The target was a DUF2188 domain-containing protein from Hyphomicrobiales.

Target sequence: MTDEPELEFSPLGGRVTRDGTSVQVYIYRVAGSDDGWTLEVADPTGMSTEWNEAFTTDRDAYEAFEAALEAEGMMQFFPEPDSTIH

Starting nanobody, numbered sequentially along the chain: DVQLVESGGGLVQPGGSLRLSCAASGFTDGIKWMGWFRQAPGKEREFIGGIRKILSEEYYAVSVKGRFTISRDNSKNTLYLQMNSLRPEDTAVYYCAAEVRNTDGEYSYEIYWGQGTLVTVSS

Nothing was measured in the lab: every structure and every outcome here was a computed prediction.

Round 1 made two changes in the binder's CDR3, Ser108Gly and Tyr109His, after which the target was predicted to be bound better than by the starting design. Ser108 had no steady contact, whereas Gly108 formed a backbone-to-backbone hydrogen bond with target Glu50. Tyr109 had only grazed target Ser48, while His109 rested against target Pro79. Glycine may have let the two backbones approach, though the changes were not tested separately. This variant became the parent, the design on which further changes were made.

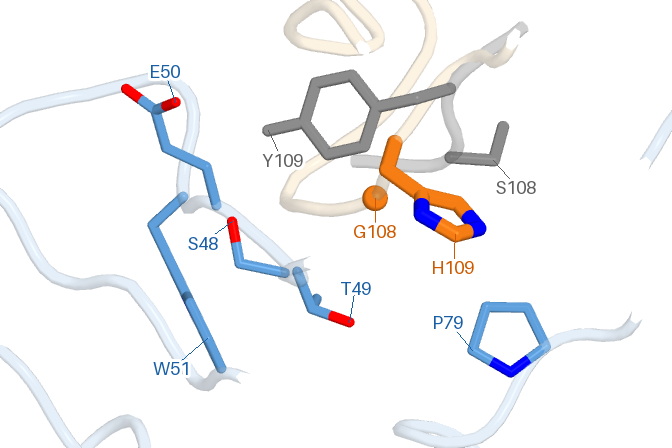
Ser108Gly and Tyr109His, with old side chains in gray, new ones in orange, and target residues including Ser48, Glu50 and Pro79 in blue. Only one of the repeated predictions is pictured each time, with dashes for its possible hydrogen bonds; the description keeps to bonds found in a majority of the models.

With Asn102Tyr and His109Met in CDR3, the round 2 binder was predicted to grip the target about as well as the parent. Position 102 lost its backbone hydrogen bond to target Asn52, while Met109 kept the contact with target Pro79 and also reached Met47 and Ser48. The loss and the gain may have offset each other. The parent was kept.

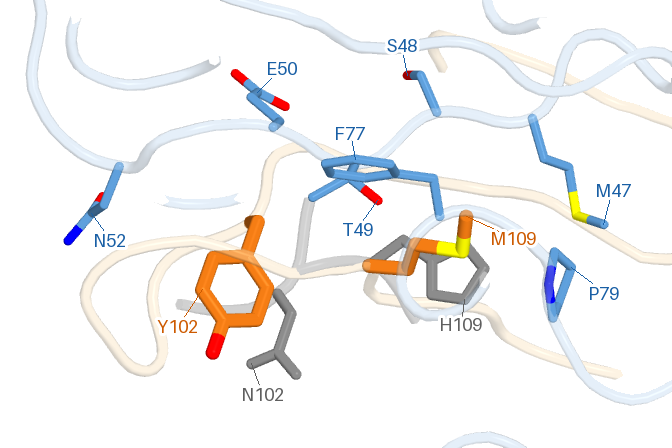
Asn102Tyr and His109Met beside target Met47, Ser48, Asn52 and Pro79.

Round 3 paired Trp33Ala in CDR1 with Glu106Gly in CDR3, and the computed verdict was a large setback. Trp33 had lain against target Gly46 and Met47 and hydrogen-bonded to the Thr45 backbone. Glu106 had touched target Trp51 and paired with the Asn52 backbone. The variant could not be placed reliably on the target, so its contacts were unknown and neither change could be singled out. Both were dropped.

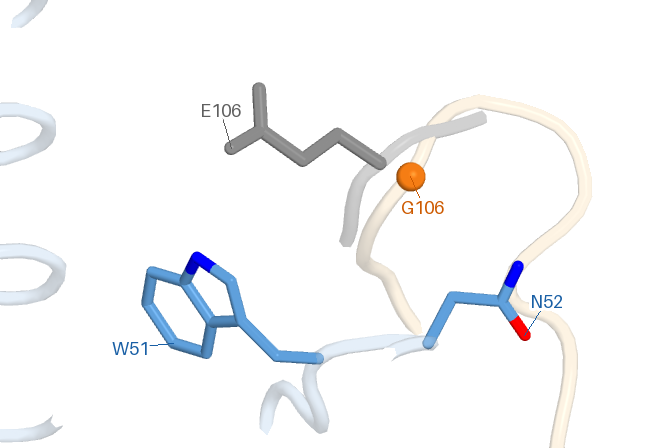
Glu106Gly beside target Trp51 and Asn52.

In round 4, the CDR3 change Glu110Lys was predicted to be beneficial for binding. The contacts did not explain this: neither residue touched the target steadily, and binder Glu106 even lost its packing against target Trp51. The target is rich in acidic residues, so replacing a negative charge with a positive one may have helped at longer range. Lys110 joined the parent.

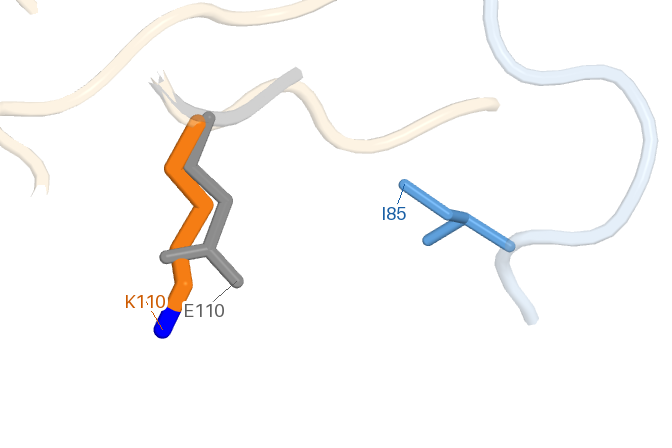
Glu110Lys with target Ile85.

In round 5, the modelled binding of the CDR3 variant Gly108Tyr fell far short of the parent's. Glycine had paired with the backbone of target Glu50, but tyrosine only brushed that residue and Ser48. Binder Asn102 and Glu106 also lost their backbone hydrogen bonds to target Asn52. A bulky ring probably left too little room for the loop to lie along this target strand, and Gly108 stayed.

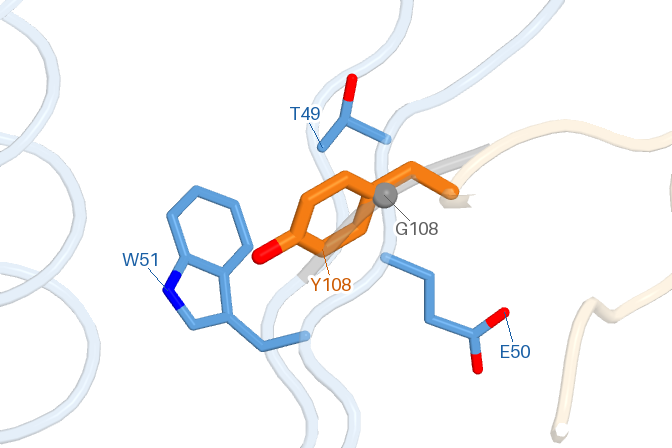
Gly108Tyr alongside target Thr49, Glu50 and Trp51.

With Trp33Ser in CDR1 and Arg101Lys in CDR3, the round 6 binder was expected to rank below the parent. Ser33 made only slight contact with target Gly46, giving up the indole's packing and its hydrogen bond to target Thr45. Lys101 behaved much like arginine, still lying against target Glu50 and bonding to the Asn52 backbone. The contacts pointed toward position 33, but the pair alone could not settle that. Neither change was kept.

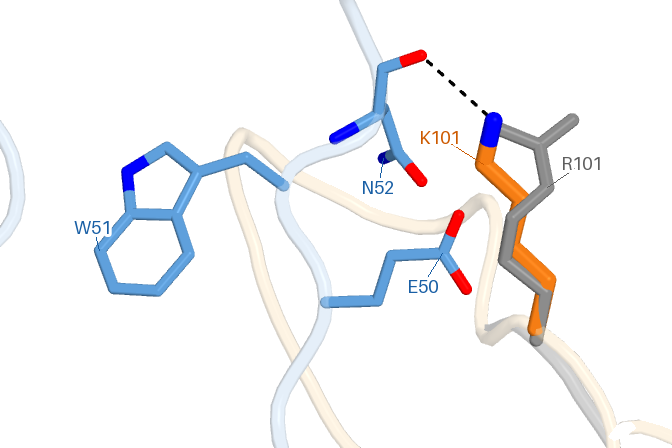
Arg101Lys near target Glu50, Trp51 and Asn52.

Following Trp33Ser alone in round 7, the target was predicted to be bound far worse than by the parent. Serine scarcely reached target Gly46 and Met47, and the bond to the Thr45 backbone was gone. Tryptophan offers a broad flat face and a hydrogen-bond donor together, which apparently suited the exposed backbone around a glycine. The milder loss in round 6 suggested that Lys101 had softened the damage in that setting. Trp33 was retained.

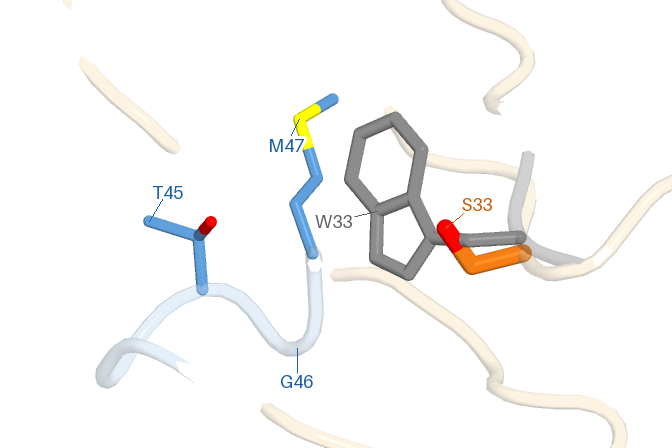
Trp33Ser facing target Thr45, Gly46 and Met47.

With Ile54Leu in CDR2 and Tyr107Ile in CDR3, the round 8 binder had a weaker predicted grip. Leu54 traded target Leu7 for Phe9, Tyr26 and Tyr28. Tyr107 had nestled against target Thr49, Trp51 and Ala68 and hydrogen-bonded to Gln76, bridging strand and helix, but Ile107 only skimmed Thr49 and Trp51. Backbone bonds from CDR3 to target Glu50 and Asn52 also disappeared. Losing the tyrosine seemed the likelier cause, although it was not isolated, and both changes were discarded.

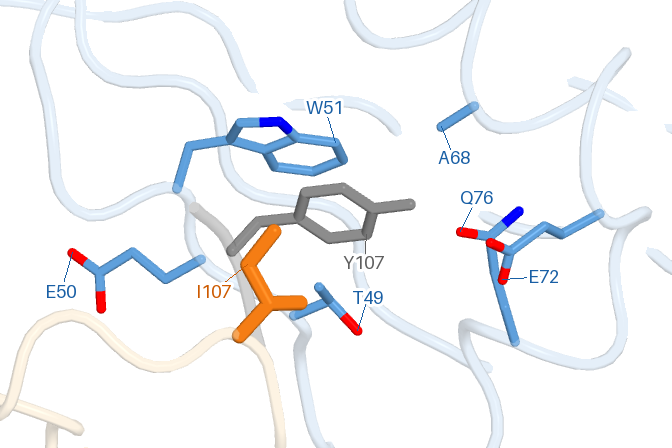
Tyr107Ile among target Thr49, Trp51, Ala68 and Gln76.

Round 9 tried Arg101Leu in CDR3, which was computed to be a neutral change. Leucine kept the packing against target Glu50 but lost arginine's hydrogen bonds to target Asn52. Those bonds and the positive charge therefore seemed dispensable here, with a hydrocarbon side chain serving about as well. The parent kept Arg101.

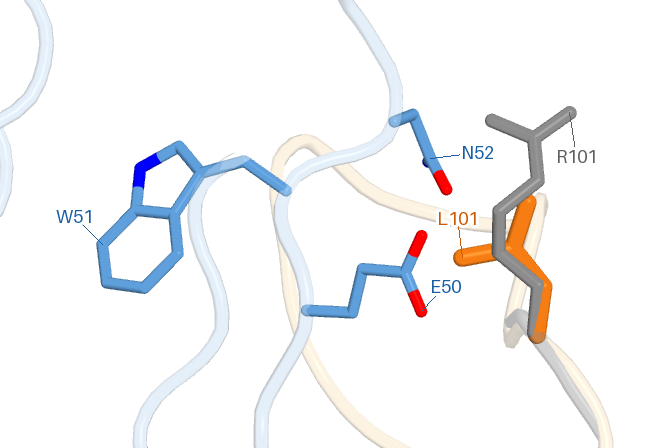
Arg101Leu next to target Glu50, Trp51 and Asn52.

For predicted binding, the CDR2 change Glu57Phe in round 10 was detrimental. Glutamate had hydrogen-bonded to target Tyr26, whereas phenylalanine, with no polar group to replace the carboxylate, hardly met it. Binder Arg52 also lost its packing against that tyrosine, and binder Ile54 left target Leu7. The site appeared to prefer a hydrogen-bond partner to another ring, and Glu57 stayed.

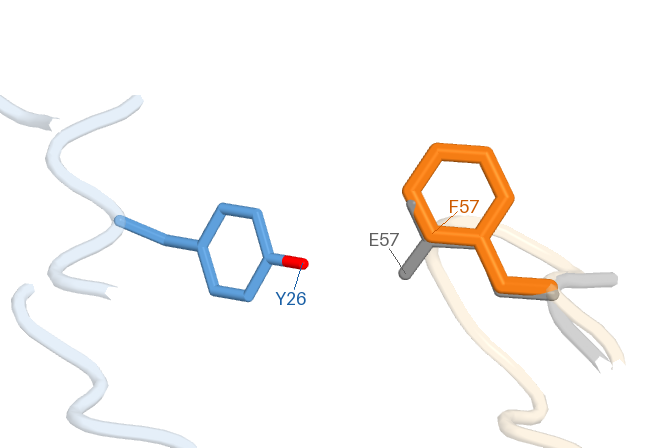
Glu57Phe opposite target Tyr26.

The round 11 variant, carrying Thr103Leu and Tyr107Asn in CDR3, underperformed the parent in modelled binding. Position 103 only grazed target Asn52 before and after. Asn107 still touched target Thr49 but no longer reached Trp51, Ala68 or Gln76, and CDR3 again lost backbone bonds to target Glu50 and Asn52. A short polar side chain apparently could not stand in for the ring. New salt bridges elsewhere did not make up the difference, and the parent was unchanged.

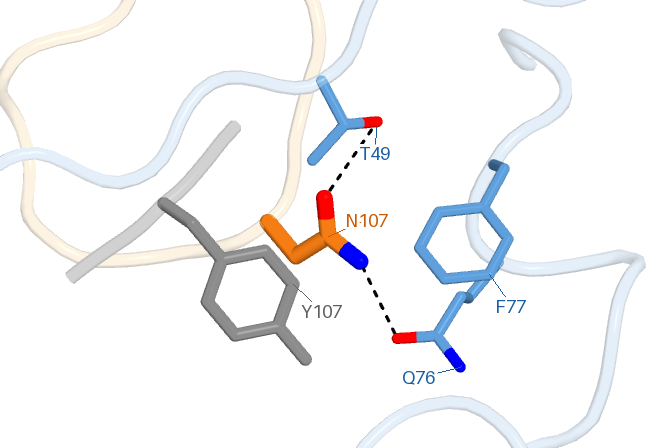
Tyr107Asn near target Thr49, Gln76 and Phe77, with the old binder laid onto the new pose.

With Tyr59Asp in CDR2 and Arg101Glu in CDR3, the round 12 binder was predicted to rank far below the parent. Tyr59 had covered target Thr45 and Gly46, which aspartate scarcely reached. Glu101 lost the hydrogen bonds to target Asn52 and kept only a glancing contact with the like-charged Glu50. Since leucine had been tolerated at 101, removing arginine was an unlikely explanation by itself. Charge repulsion, the missing ring, or both could have been responsible, and the pair was dropped.

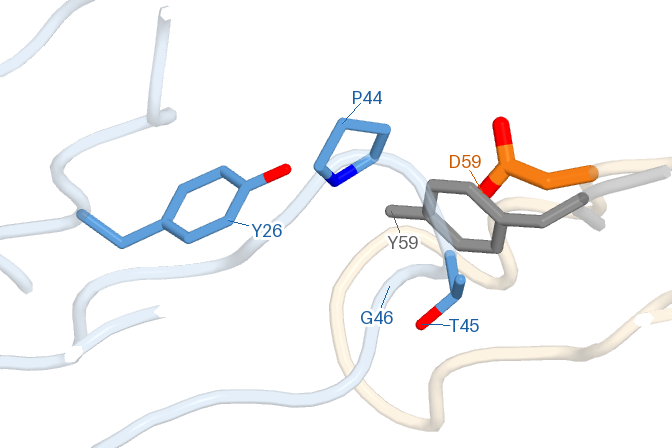
Tyr59Asp beside target Tyr26, Pro44, Thr45 and Gly46.

Round 13 combined Glu57Met in CDR2 with Tyr107Val in CDR3, after which the target was expected to be bound far worse than by the parent. Met57 lost the hydrogen bond to target Tyr26, and Val107 had no stable contact at all. Once more, CDR3 backbone bonds to target Glu50 and Asn52 broke. This had accompanied every replacement of Tyr107, suggesting that its ring held the loop in register, though each came with a second change. Neither change went forward.

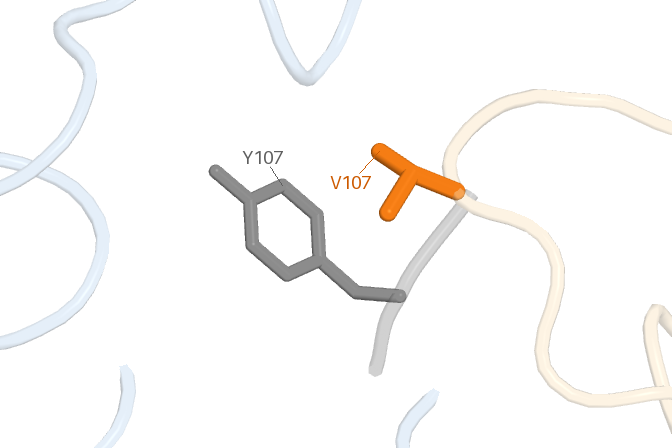
Tyr107Val with the old binder laid onto the new pose and no target residue near enough to draw.

With Glu99Ile and Asn102Ser in CDR3, the round 14 binder was predicted to grip the target better. Glu99 had touched target Met47 and hydrogen-bonded to the Ser48 backbone. Ile99 gave up that bond but packed against both Met47 and Pro79, nonpolar neighbors that plausibly suited it better than they suited a carboxylate. Ser102 preserved the backbone bond to target Asn52. The gain came even though binder Lys32 lost its hydrogen bonds to target Ser48, and it could not be assigned to either change alone. Both entered the parent.

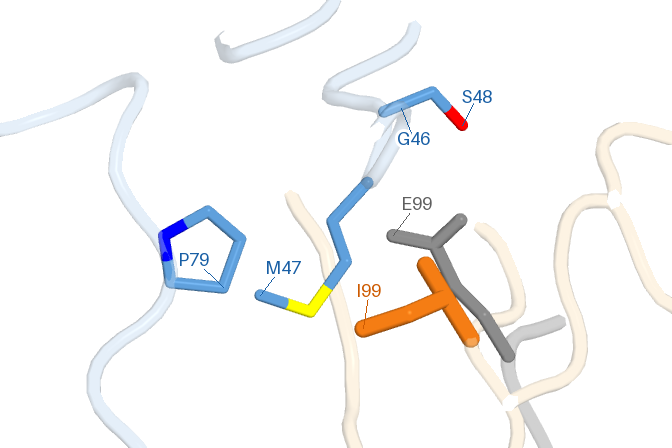
Glu99Ile among target Gly46, Met47, Ser48 and Pro79.

Round 15 brought Arg52Tyr in CDR2 and Ile111His in CDR3, and the prediction was a large setback. Tyr52 still lay against target Tyr26 and Gly46, but arginine's salt bridge to Glu40 became a hydrogen bond, and its bond to the Gly46 backbone vanished. Binder Glu57 also lost its bond to target Tyr26. Ile111 had packed against target Pro79, which histidine merely brushed. Either the lost charge pair or the lost nonpolar contact could have mattered, and the parent stood.

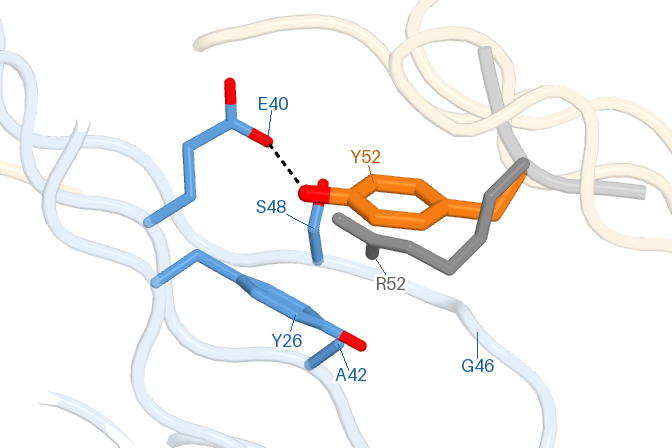
Arg52Tyr with target Tyr26, Glu40, Gly46 and Ser48.

In round 16, His109Ser in CDR3 was neutral for predicted binding. Histidine had hydrogen-bonded to target Thr49 and leaned on Pro79, while serine made only faint contact with either. Those interactions seemed to add little, hinting that Gly108 had mattered more in round 1, although the surrounding sequence had since changed. His109 was kept.

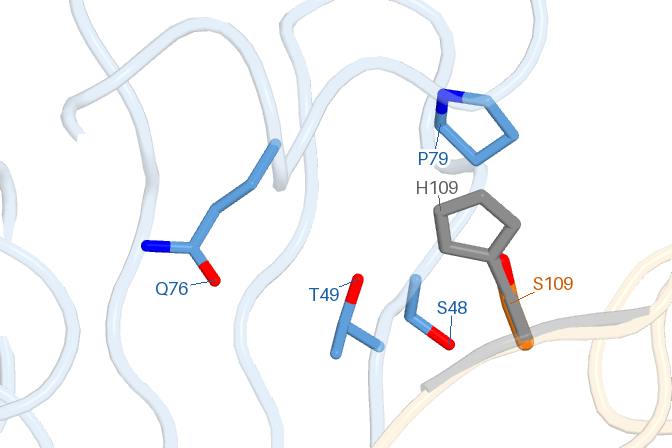
His109Ser near target Ser48, Thr49, Gln76 and Pro79.

The best design overall came from round 14 and carried Glu99Ile, Asn102Ser, Ser108Gly, Tyr109His and Glu110Lys. Its predicted binding was far better than that of the start, and its interface was modelled with confidence.

Final sequence: DVQLVESGGGLVQPGGSLRLSCAASGFTDGIKWMGWFRQAPGKEREFIGGIRKILSEEYYAVSVKGRFTISRDNSKNTLYLQMNSLRPEDTAVYYCAAIVRSTDGEYGHKIYWGQGTLVTVSS

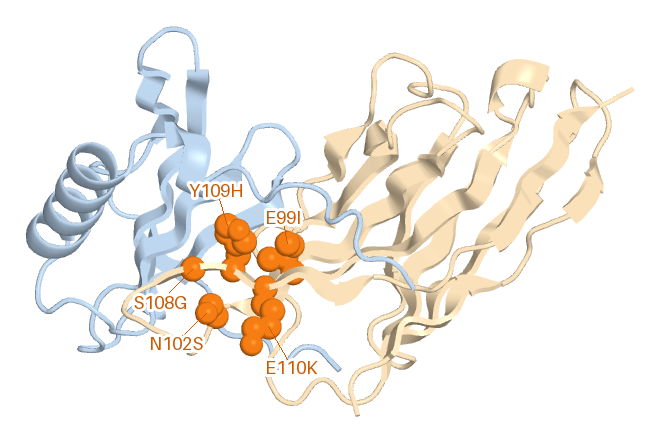
The whole final complex, with the target in pale blue, the binder in pale orange, and side chains that differ from the start as orange spheres.

Taken together, the predictions favored a binder whose CDR3 backbone paired with the target strand at Glu50 and Asn52. That pairing went with glycine at binder position 108 and a tyrosine at 107 reaching target Trp51, Ala68 and Gln76. In the other loops, they favored tryptophan at 33 over target Thr45 to Met47, and a hydrogen-bond acceptor at 57 for target Tyr26. On the less direct evidence of paired changes, they also favored arginine at 52 opposite target Glu40, tyrosine at 59 over target Thr45 and Gly46, and nonpolar side chains at 99 and 111 near target Pro79.

Binder positions 101 and 109 allowed some variety, and lysine was preferred to glutamate at 110 even without a steady contact. The predictions argued against adding bulk at 108, shrinking the aromatic residues at 33, 59 or 107, placing a nonpolar residue at 57 and, more tentatively, bringing extra negative charge toward this acidic target.